Fitting a nanobody to an archaeal thioredoxin-like protein

How can a binder grip a surface that mixes greasy side chains, charges and exposed backbone? Nonpolar groups reward close packing, while polar groups need partners to replace the water they lose. A nanobody faces this problem on a helix and a nearby loop of our target, an archaeal thioredoxin-like fold domain-containing protein. All structures and binding effects described here come from computation, not from measurement.

Target sequence: MHNAKISSHRLPHVPHRLELFISNCPLCRKTRAMIELGKCAGCSFTIHDLSKNFYAVEELVKKYQIRSVPTLIIDGKIKIEGVPTFTFICDENLYRILEEKYAFNP

Starting nanobody: QVQLVESGGGLVRTGGSLRLSCAASGSNSRIFGAKWYRQAPGLQREWIATIDSEDYVRYASSVEGRFTGSRENEETVYLYLNNLEPEDTAVYYCEVTIRGTYESYWGQGTQVTVSS

Co-folded model of the target and the binder:
Amino acid sequence: MHNAKISSHRLPHVPHRLELFISNCPLCRKTRAMIELGKCAGCSFTIHDLSKNFYAVEELVKKYQIRSVPTLIIDGKIKIEGVPTFTFICDENLYRILEEKYAFNP
Amino acid sequence: QVQLVESGGGLVRTGGSLRLSCAASGSNSRIFGAKWYRQAPGLQREWIATIDSEDYVRYASSVEGRFTGSRENEETVYLYLNNLEPEDTAVYYCEVTIRGTYESYWGQGTQVTVSS
Repeated sequence: MHNAKISSHRLPHVPHRLELFISNCPLCRKTRAMIELGKCAGCSFTIHDLSKNFYAVEELVKKYQIRSVPTLIIDGKIKIEGVPTFTFICDENLYRILEEKYAFNP
Repeated sequence: QVQLVESGGGLVRTGGSLRLSCAASGSNSRIFGAKWYRQAPGLQREWIATIDSEDYVRYASSVEGRFTGSRENEETVYLYLNNLEPEDTAVYYCEVTIRGTYESYWGQGTQVTVSS
């Protein structure tokens, strides 16, 4: 029986702020599930449900120029419209790729 | 309409191993992804592992290297608990998300007790 070794996972995890804009739609439920499964433990995840609390989210919808649901905003600077076509995982390389591909200026 | 059956808990000595099982049944019981949690008396529920829709598995630092999650098939996931310590004593829960509806379901919990 081998002794347990110190994990080789020493990479720092940057906490990310995730905001998902949704309504009552099946694609929104799928997208929420994908993010819940893939996000890091230290990330915040906020749901903005336009069907239940529209007045409360209206200013954010304007700020981020939300044109459709589901739409995911990461760190206020990455915007992903629709169901992600990639595997959402807790990996800083993913976030670098997403910033390169989906960056936006609010 | 989806039922979860958790099993595999029990009493084990320090250094021992257990395999926890979480099986979904009912119509349309295909697992999209699953999470494992545990809760010791008087403590907050702790996330310990996630098996995503692509079978990548992530672990909390407290269990990484000792616990292994896997998907057996579309209806069943496992959590292998190795090198158990008394501080691993807790009720272990699975939460599964069902493909299609993407609704989540919780198991009833299974007790793991590690004696010194």

Numbering runs sequentially along each chain, without an antibody scheme. Each design mutates the current lead, initially the starting nanobody, and is compared with it.

1. Problem: Is Phe32→Gly/Thr50→Ile predicted to bind less well than the current lead? Solution: Yes, less well. Phe32 in CDR1 rests on target Ala33, Met34 and Leu37, and Thr50 in CDR2 also meets Leu37. The variant cannot be placed confidently. Losing the ring plausibly removes nonpolar packing, but the two mutations cannot be judged separately.

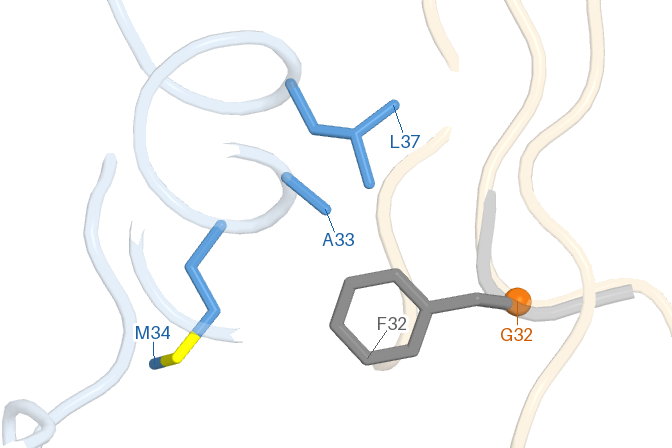
Phe32→Gly on the earlier pose near target Ala33, Met34 and Leu37, with the old side chain gray, the new orange and target residues blue. Dashes in these pictures mark polar contacts in a single prediction; the description keeps to bonds found in a majority of the models.

2. Problem: Is Tyr102→Val worth synthesizing for tighter binding? Solution: No, it is predicted to bind far worse. Tyr102 in CDR3 lies against target Arg29, Lys30 and Ala33, and with valine no reliable pose emerges. A broad ring may cover the long stems of arginine and lysine as a short branched group cannot.

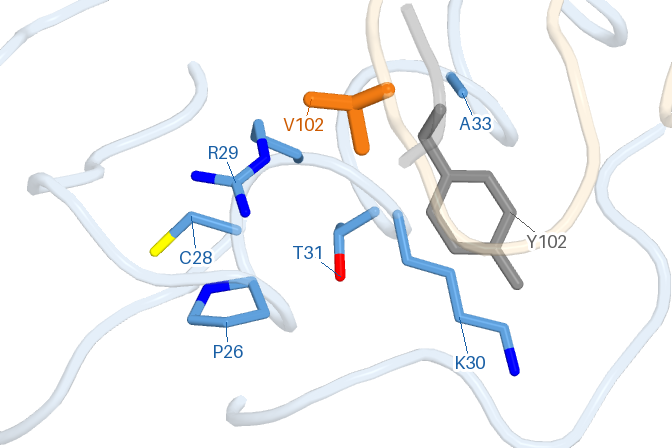
Tyr102→Val on the earlier pose, near target Arg29, Lys30 and Ala33.

3. Problem: Consider Phe32→Trp. Does it raise, lower or preserve predicted binding? Solution: It lowers it sharply, leaving the pose uncertain. Tryptophan is also aromatic, but its double ring may not fit where phenylalanine meets target Ala33, Met34 and Leu37.

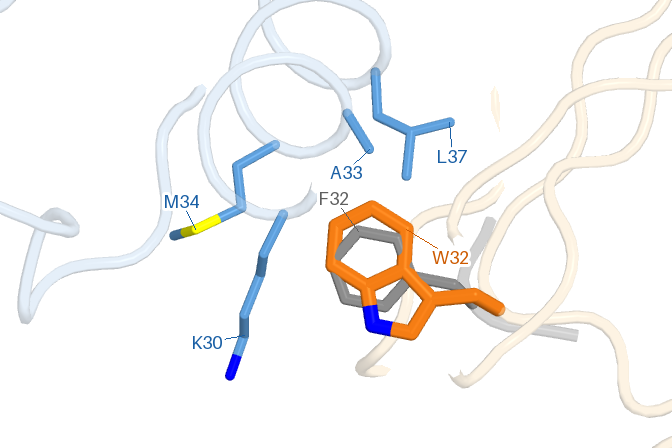
Phe32→Trp with target Lys30, Ala33, Met34 and Leu37.

4. Problem: Does Tyr56→Arg/Arg58→Gln improve modelled recognition of the target? Solution: Yes, and this design becomes the current lead. The pose shifts, and CDR2 position 56 moves from target Thr87 to Ile89. Arg58 had hydrogen-bonded to the backbone of target Leu37 and Lys39; Gln58 bonds to that of Lys39 and Ala41 and nestles against Cys40 and Cys90. The binder's Asp52 also reaches target Leu37. A neutral amide may suit this backbone, though the pair shares the credit.

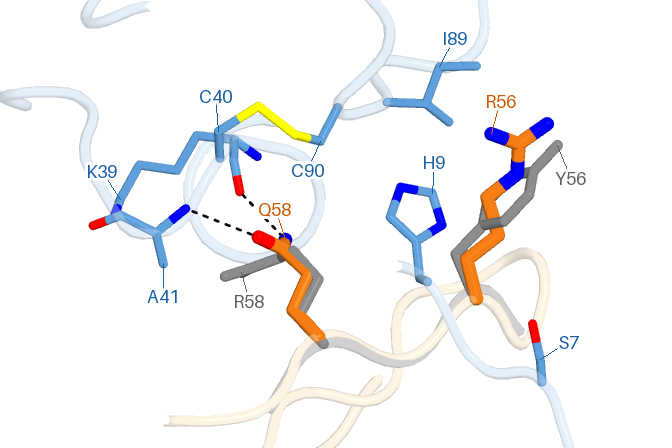
Tyr56→Arg/Arg58→Gln, with the old binder on the new pose, near target Lys39, Cys40, Ala41, Ile89 and Cys90.

5. Problem: Is Thr97→Arg/Tyr102→Ala expected to bind less well than the current lead? Solution: Yes, far less well, and no dependable pose is found. Thr97 in CDR3 only grazes target Ala33 and Leu37, whereas Tyr102 covers Arg29, Lys30 and Ala33. Losing the ring could suffice, given design 2, but the bulky arginine may contribute.

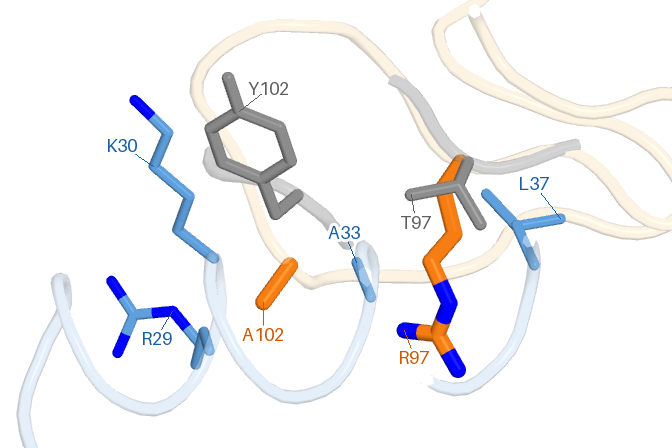
Thr97→Arg/Tyr102→Ala on the earlier pose, near target Arg29, Lys30, Ala33 and Leu37.

6. Problem: Is Glu54→Thr/Gln58→Asn worth making for tighter binding? Solution: No, predicted binding is worse. The pose shifts, with CDR2 position 54 still against target Thr87. Asn58 loses glutamine's backbone hydrogen bonds and only brushes target Cys90. An amide one carbon shorter may lack the reach, although Thr54 is not cleared of blame.

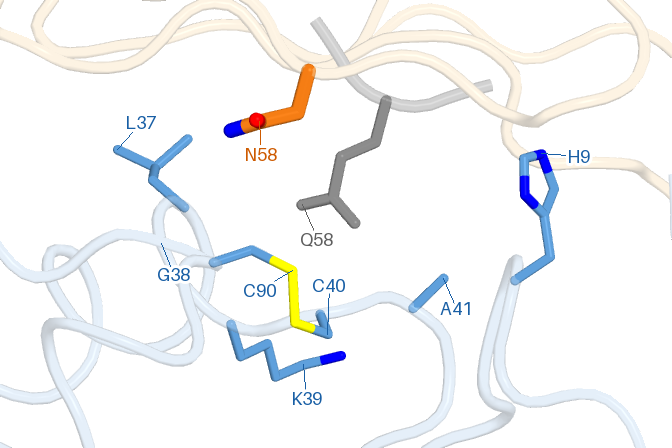
Gln58→Asn with target Lys39, Cys40, Ala41 and Cys90.

7. Problem: Consider Glu54→Asp/Gln58→Arg. What happens to predicted binding? Solution: It falls. In a shifted pose, Asp54 hydrogen-bonds to target Thr87, while Arg58 trades glutamine's contacts for a backbone bond to target Leu37 and packing on Gly38. It also approaches target Arg10, which may repel it. The binder's Lys35 swaps packing on target Glu36 for a backbone bond, and Asp52 leaves target Leu37. Neither mutation is isolated here.

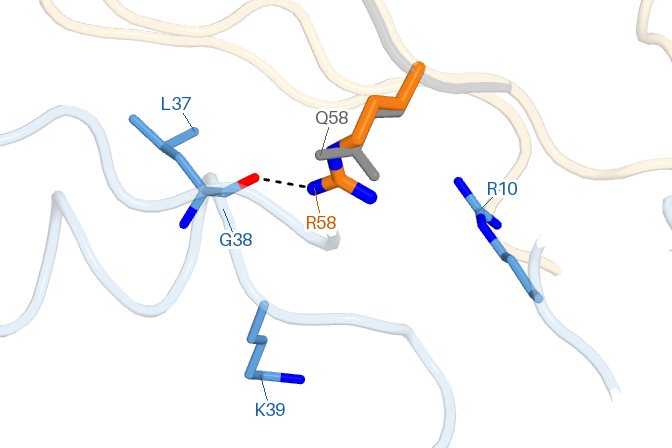
Gln58→Arg, with the old binder on the new pose, near target Arg10, Leu37, Gly38 and Lys39.

8. Problem: Does Asp52→Leu confer better recognition in the model? Solution: Yes, and it joins the current lead. Aspartate in CDR2 pressed a charge against target Leu37; leucine packs on both Leu37 and Ile89, probably a better chemical match. As the pose shifts, the binder's Gln58 bonds to the backbone of target Cys90, and its Lys35 to that of Glu36. The gain comes despite Lys35 losing its salt bridge and packing with Glu36, and framework Trp47 leaving target Ala41.

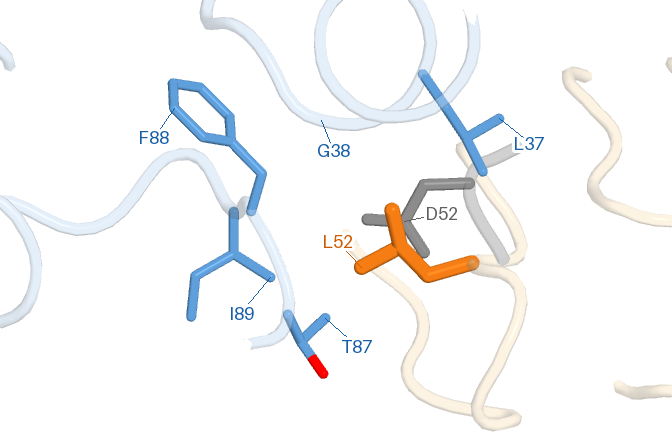
Asp52→Leu with target Leu37, Gly38 and Ile89.

9. Problem: Does Thr101→Ser/Tyr102→Asn weaken predicted binding? Solution: Yes, greatly, and the variant has no trustworthy pose. Thr101 in CDR3 scarcely meets target Arg29, so the likelier cause is replacing the ring over Arg29, Lys30 and Ala33 with a small polar amide. The pairing leaves that unproven.

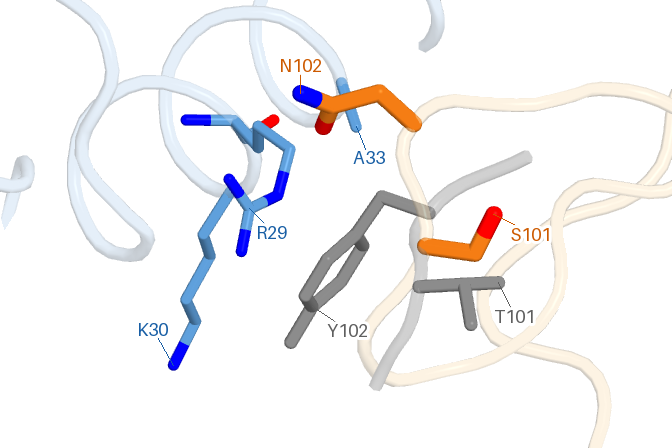
Thr101→Ser/Tyr102→Asn on the earlier pose, near target Arg29, Lys30 and Ala33.

10. Problem: Is Phe32→Val/Thr101→Tyr worth synthesizing? Solution: No, it is expected to bind far worse, and its placement is unresolved. Valine probably cannot span target Ala33, Met34 and Leu37 as phenylalanine does. Tyr101 adds bulk where threonine skimmed target Arg29, and its own effect is unknown.

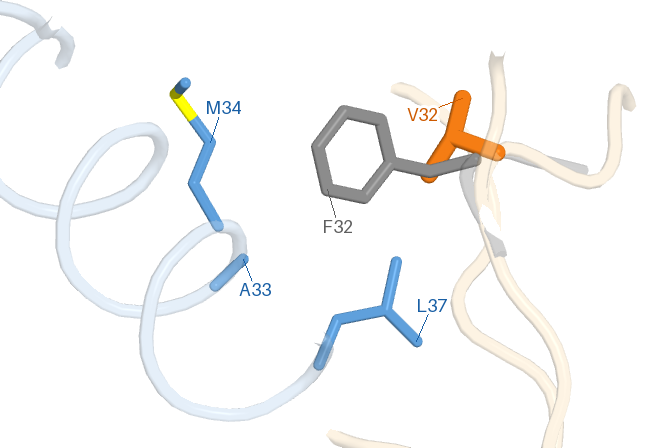
Phe32→Val on the earlier pose, near target Ala33, Met34 and Leu37.

11. Problem: Consider Gln58→Arg alone. Does predicted binding rise, fall or hold? Solution: It falls. Gln58 packs on target Ile89 and Cys90 and bonds to the Cys90 backbone. Arginine keeps Ile89 but gives up Cys90, bonding to the Gly38 backbone instead, while the binder's Thr50 loses target Leu37. This isolated change supports a preference for glutamine.

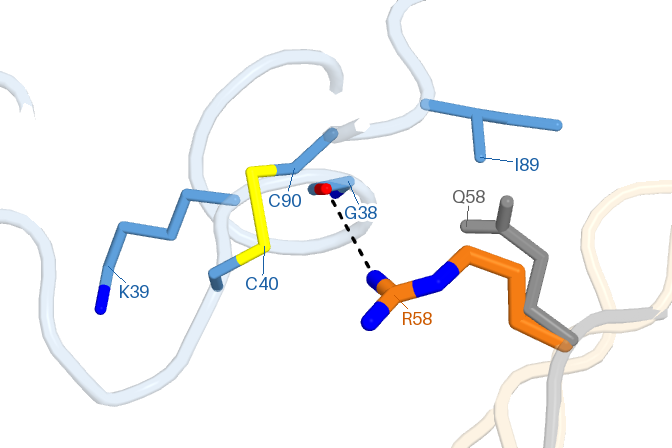
Gln58→Arg, with the old binder on the new pose, near target Gly38, Ile89 and Cys90.

12. Problem: Does Ile51→Leu improve computed recognition? Solution: No, it is about the same, and the current lead stays. Neither side chain at this CDR2 position makes lasting contact with the target. The binder's Arg56 slips off target Ile89, apparently at little cost.

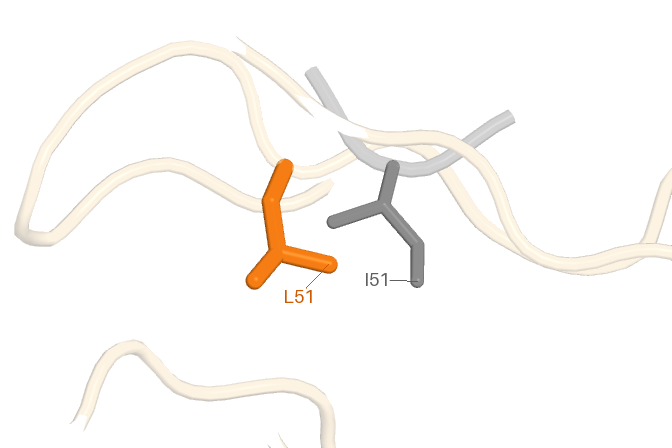
Ile51→Leu, with no target residue close enough to draw.

13. Problem: Is Leu52→Lys predicted to bind less well than the current lead? Solution: Yes, far less well. Leucine's packing on target Leu37 and Ile89 gives way to glancing contacts with Leu37, Gly38 and Cys90. Since leucine also outperforms aspartate, this spot seems to favor a nonpolar group over either charge.

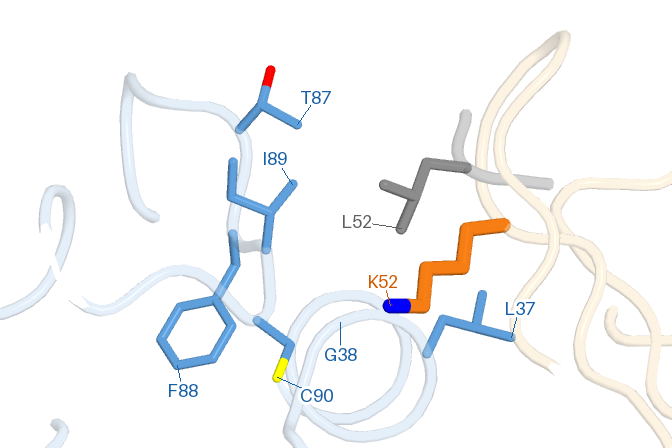
Leu52→Lys with target Leu37, Gly38, Ile89 and Cys90.

14. Problem: Is Arg56→Ser worth making for tighter binding? Solution: Probably not; predicted binding is about unchanged, so Arg56 stays. Serine abandons target Ile89 and only brushes Thr87. The arginine's contact therefore seems dispensable in this lead.

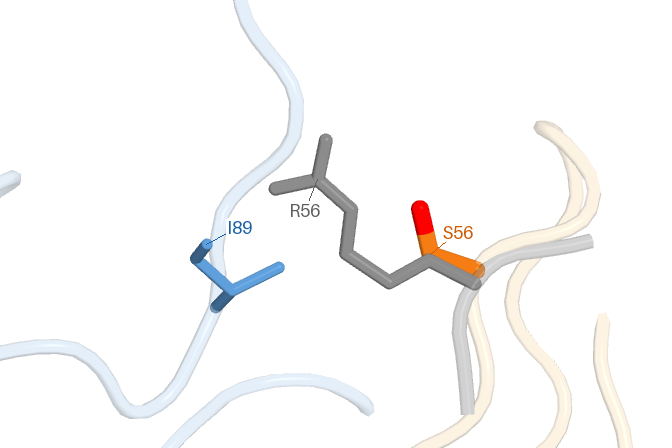
Arg56→Ser with target Ile89.

15. Problem: Consider Thr50→Asn/Glu54→Leu. How does modelled binding respond? Solution: It drops. Position 50 exchanges packing on target Leu37 for a hydrogen bond to its backbone. Glu54, which bonds to target Thr87 in this lead, becomes a leucine that hardly reaches it. Either lost contact could be responsible.

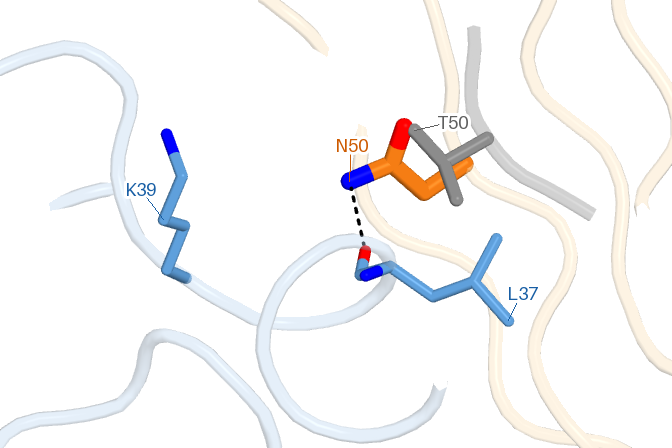
Thr50→Asn with target Leu37 and Lys39.

16. Problem: Does Thr97→Ser confer improved recognition? Solution: No, predicted recognition worsens greatly. Both residues merely graze target Ala33, so direct contacts do not explain the size of the loss. The binder's Gln58 does lose its bond to the target Cys90 backbone. Perhaps threonine's methyl group helps hold the binder's shape.

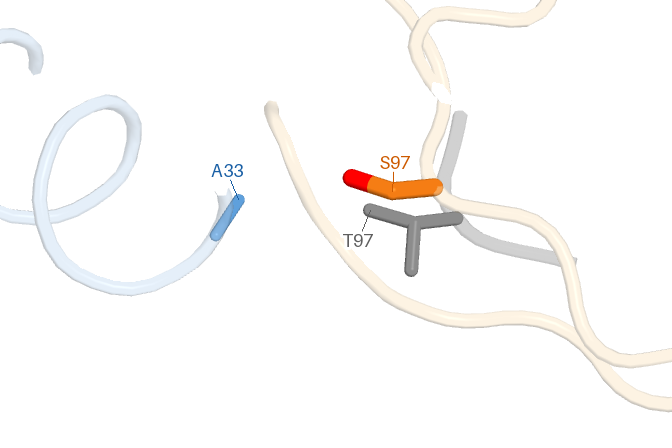
Thr97→Ser with target Ala33.

17. Problem: Is Ser53→Pro expected to bind less well than the current lead? Solution: No, it is expected to bind better, and it becomes the current lead. Serine in CDR2 has no persistent target contact, whereas proline rests on target Leu37. Its ring adds nonpolar surface and may also stiffen the loop.

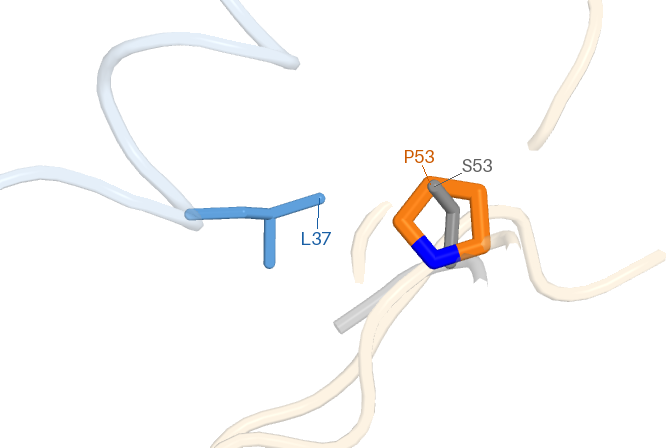
Ser53→Pro with target Leu37.

18. Problem: Is Tyr102→Leu worth synthesizing? Solution: No, predicted binding is far worse. Leucine still meets target Arg29, Lys30 and Ala33, though the pose shifts, so the contacts alone do not explain the loss. Tyrosine's flat aromatic face may suit these cationic neighbors better than an aliphatic group does.

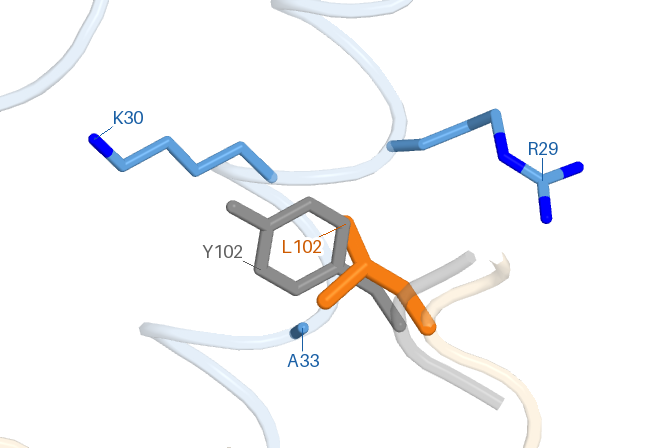
Tyr102→Leu with target Arg29, Lys30 and Ala33.

19. Problem: Consider Phe32→Ile. Does it raise, lower or preserve predicted binding? Solution: It lowers it greatly. Phenylalanine spans target Lys30, Ala33, Met34 and Leu37, but isoleucine keeps only Met34. The pose shifts, bringing the binder's Pro53 onto target Met34 and taking its Glu54 off target Thr87. Shape appears to matter here beyond hydrophobicity.

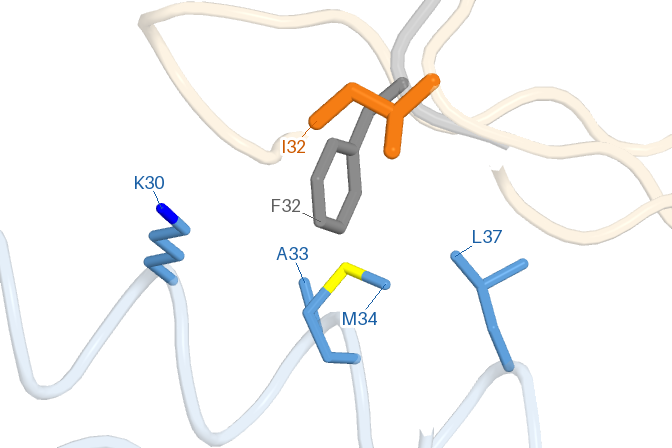
Phe32→Ile with target Lys30, Ala33, Met34 and Leu37.

The best design overall is design 17, which carries Asp52→Leu/Ser53→Pro/Tyr56→Arg/Arg58→Gln. It is predicted to bind far better than the starting nanobody, with a confidently modelled interface.

Final nanobody: QVQLVESGGGLVRTGGSLRLSCAASGSNSRIFGAKWYRQAPGLQREWIATILPEDRVQYASSVEGRFTGSRENEETVYLYLNNLEPEDTAVYYCEVTIRGTYESYWGQGTQVTVSS

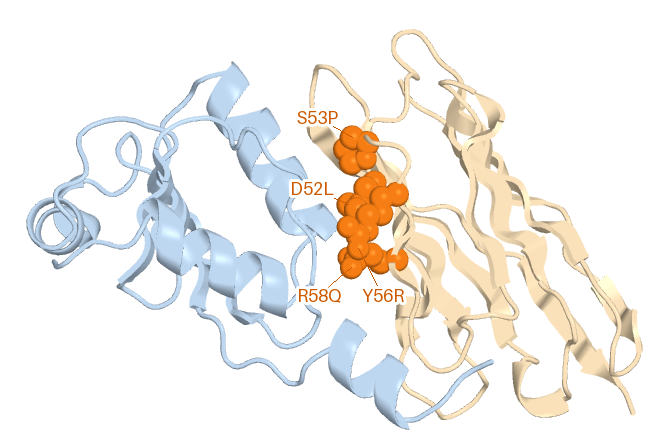
The whole final complex, with the target pale blue, the binder pale orange and side chains that differ from the start as orange spheres.

What does this target want from a binder? The predictions favor two aromatic anchors on its helix: Phe32 across target Lys30, Ala33, Met34 and Leu37, and Tyr102 against target Arg29, Lys30 and Ala33. Every design that replaces either fares worse, even with tryptophan at 32. They also favor nonpolar cover for target Leu37 from Leu52 and Pro53, and a neutral amide long enough to reach the target Cys90 backbone, supplied by Gln58.

The binder's Lys35, Thr50 and Glu54 complete the interface at target Glu36, Leu37 and Thr87, though none is tested alone. Binder positions 51 and 56 tolerate the single changes tried. The predictions argue against shrinking either anchor, placing a charge at 52, restoring arginine at 58, or trimming Thr97 to serine, however slight its contact looks.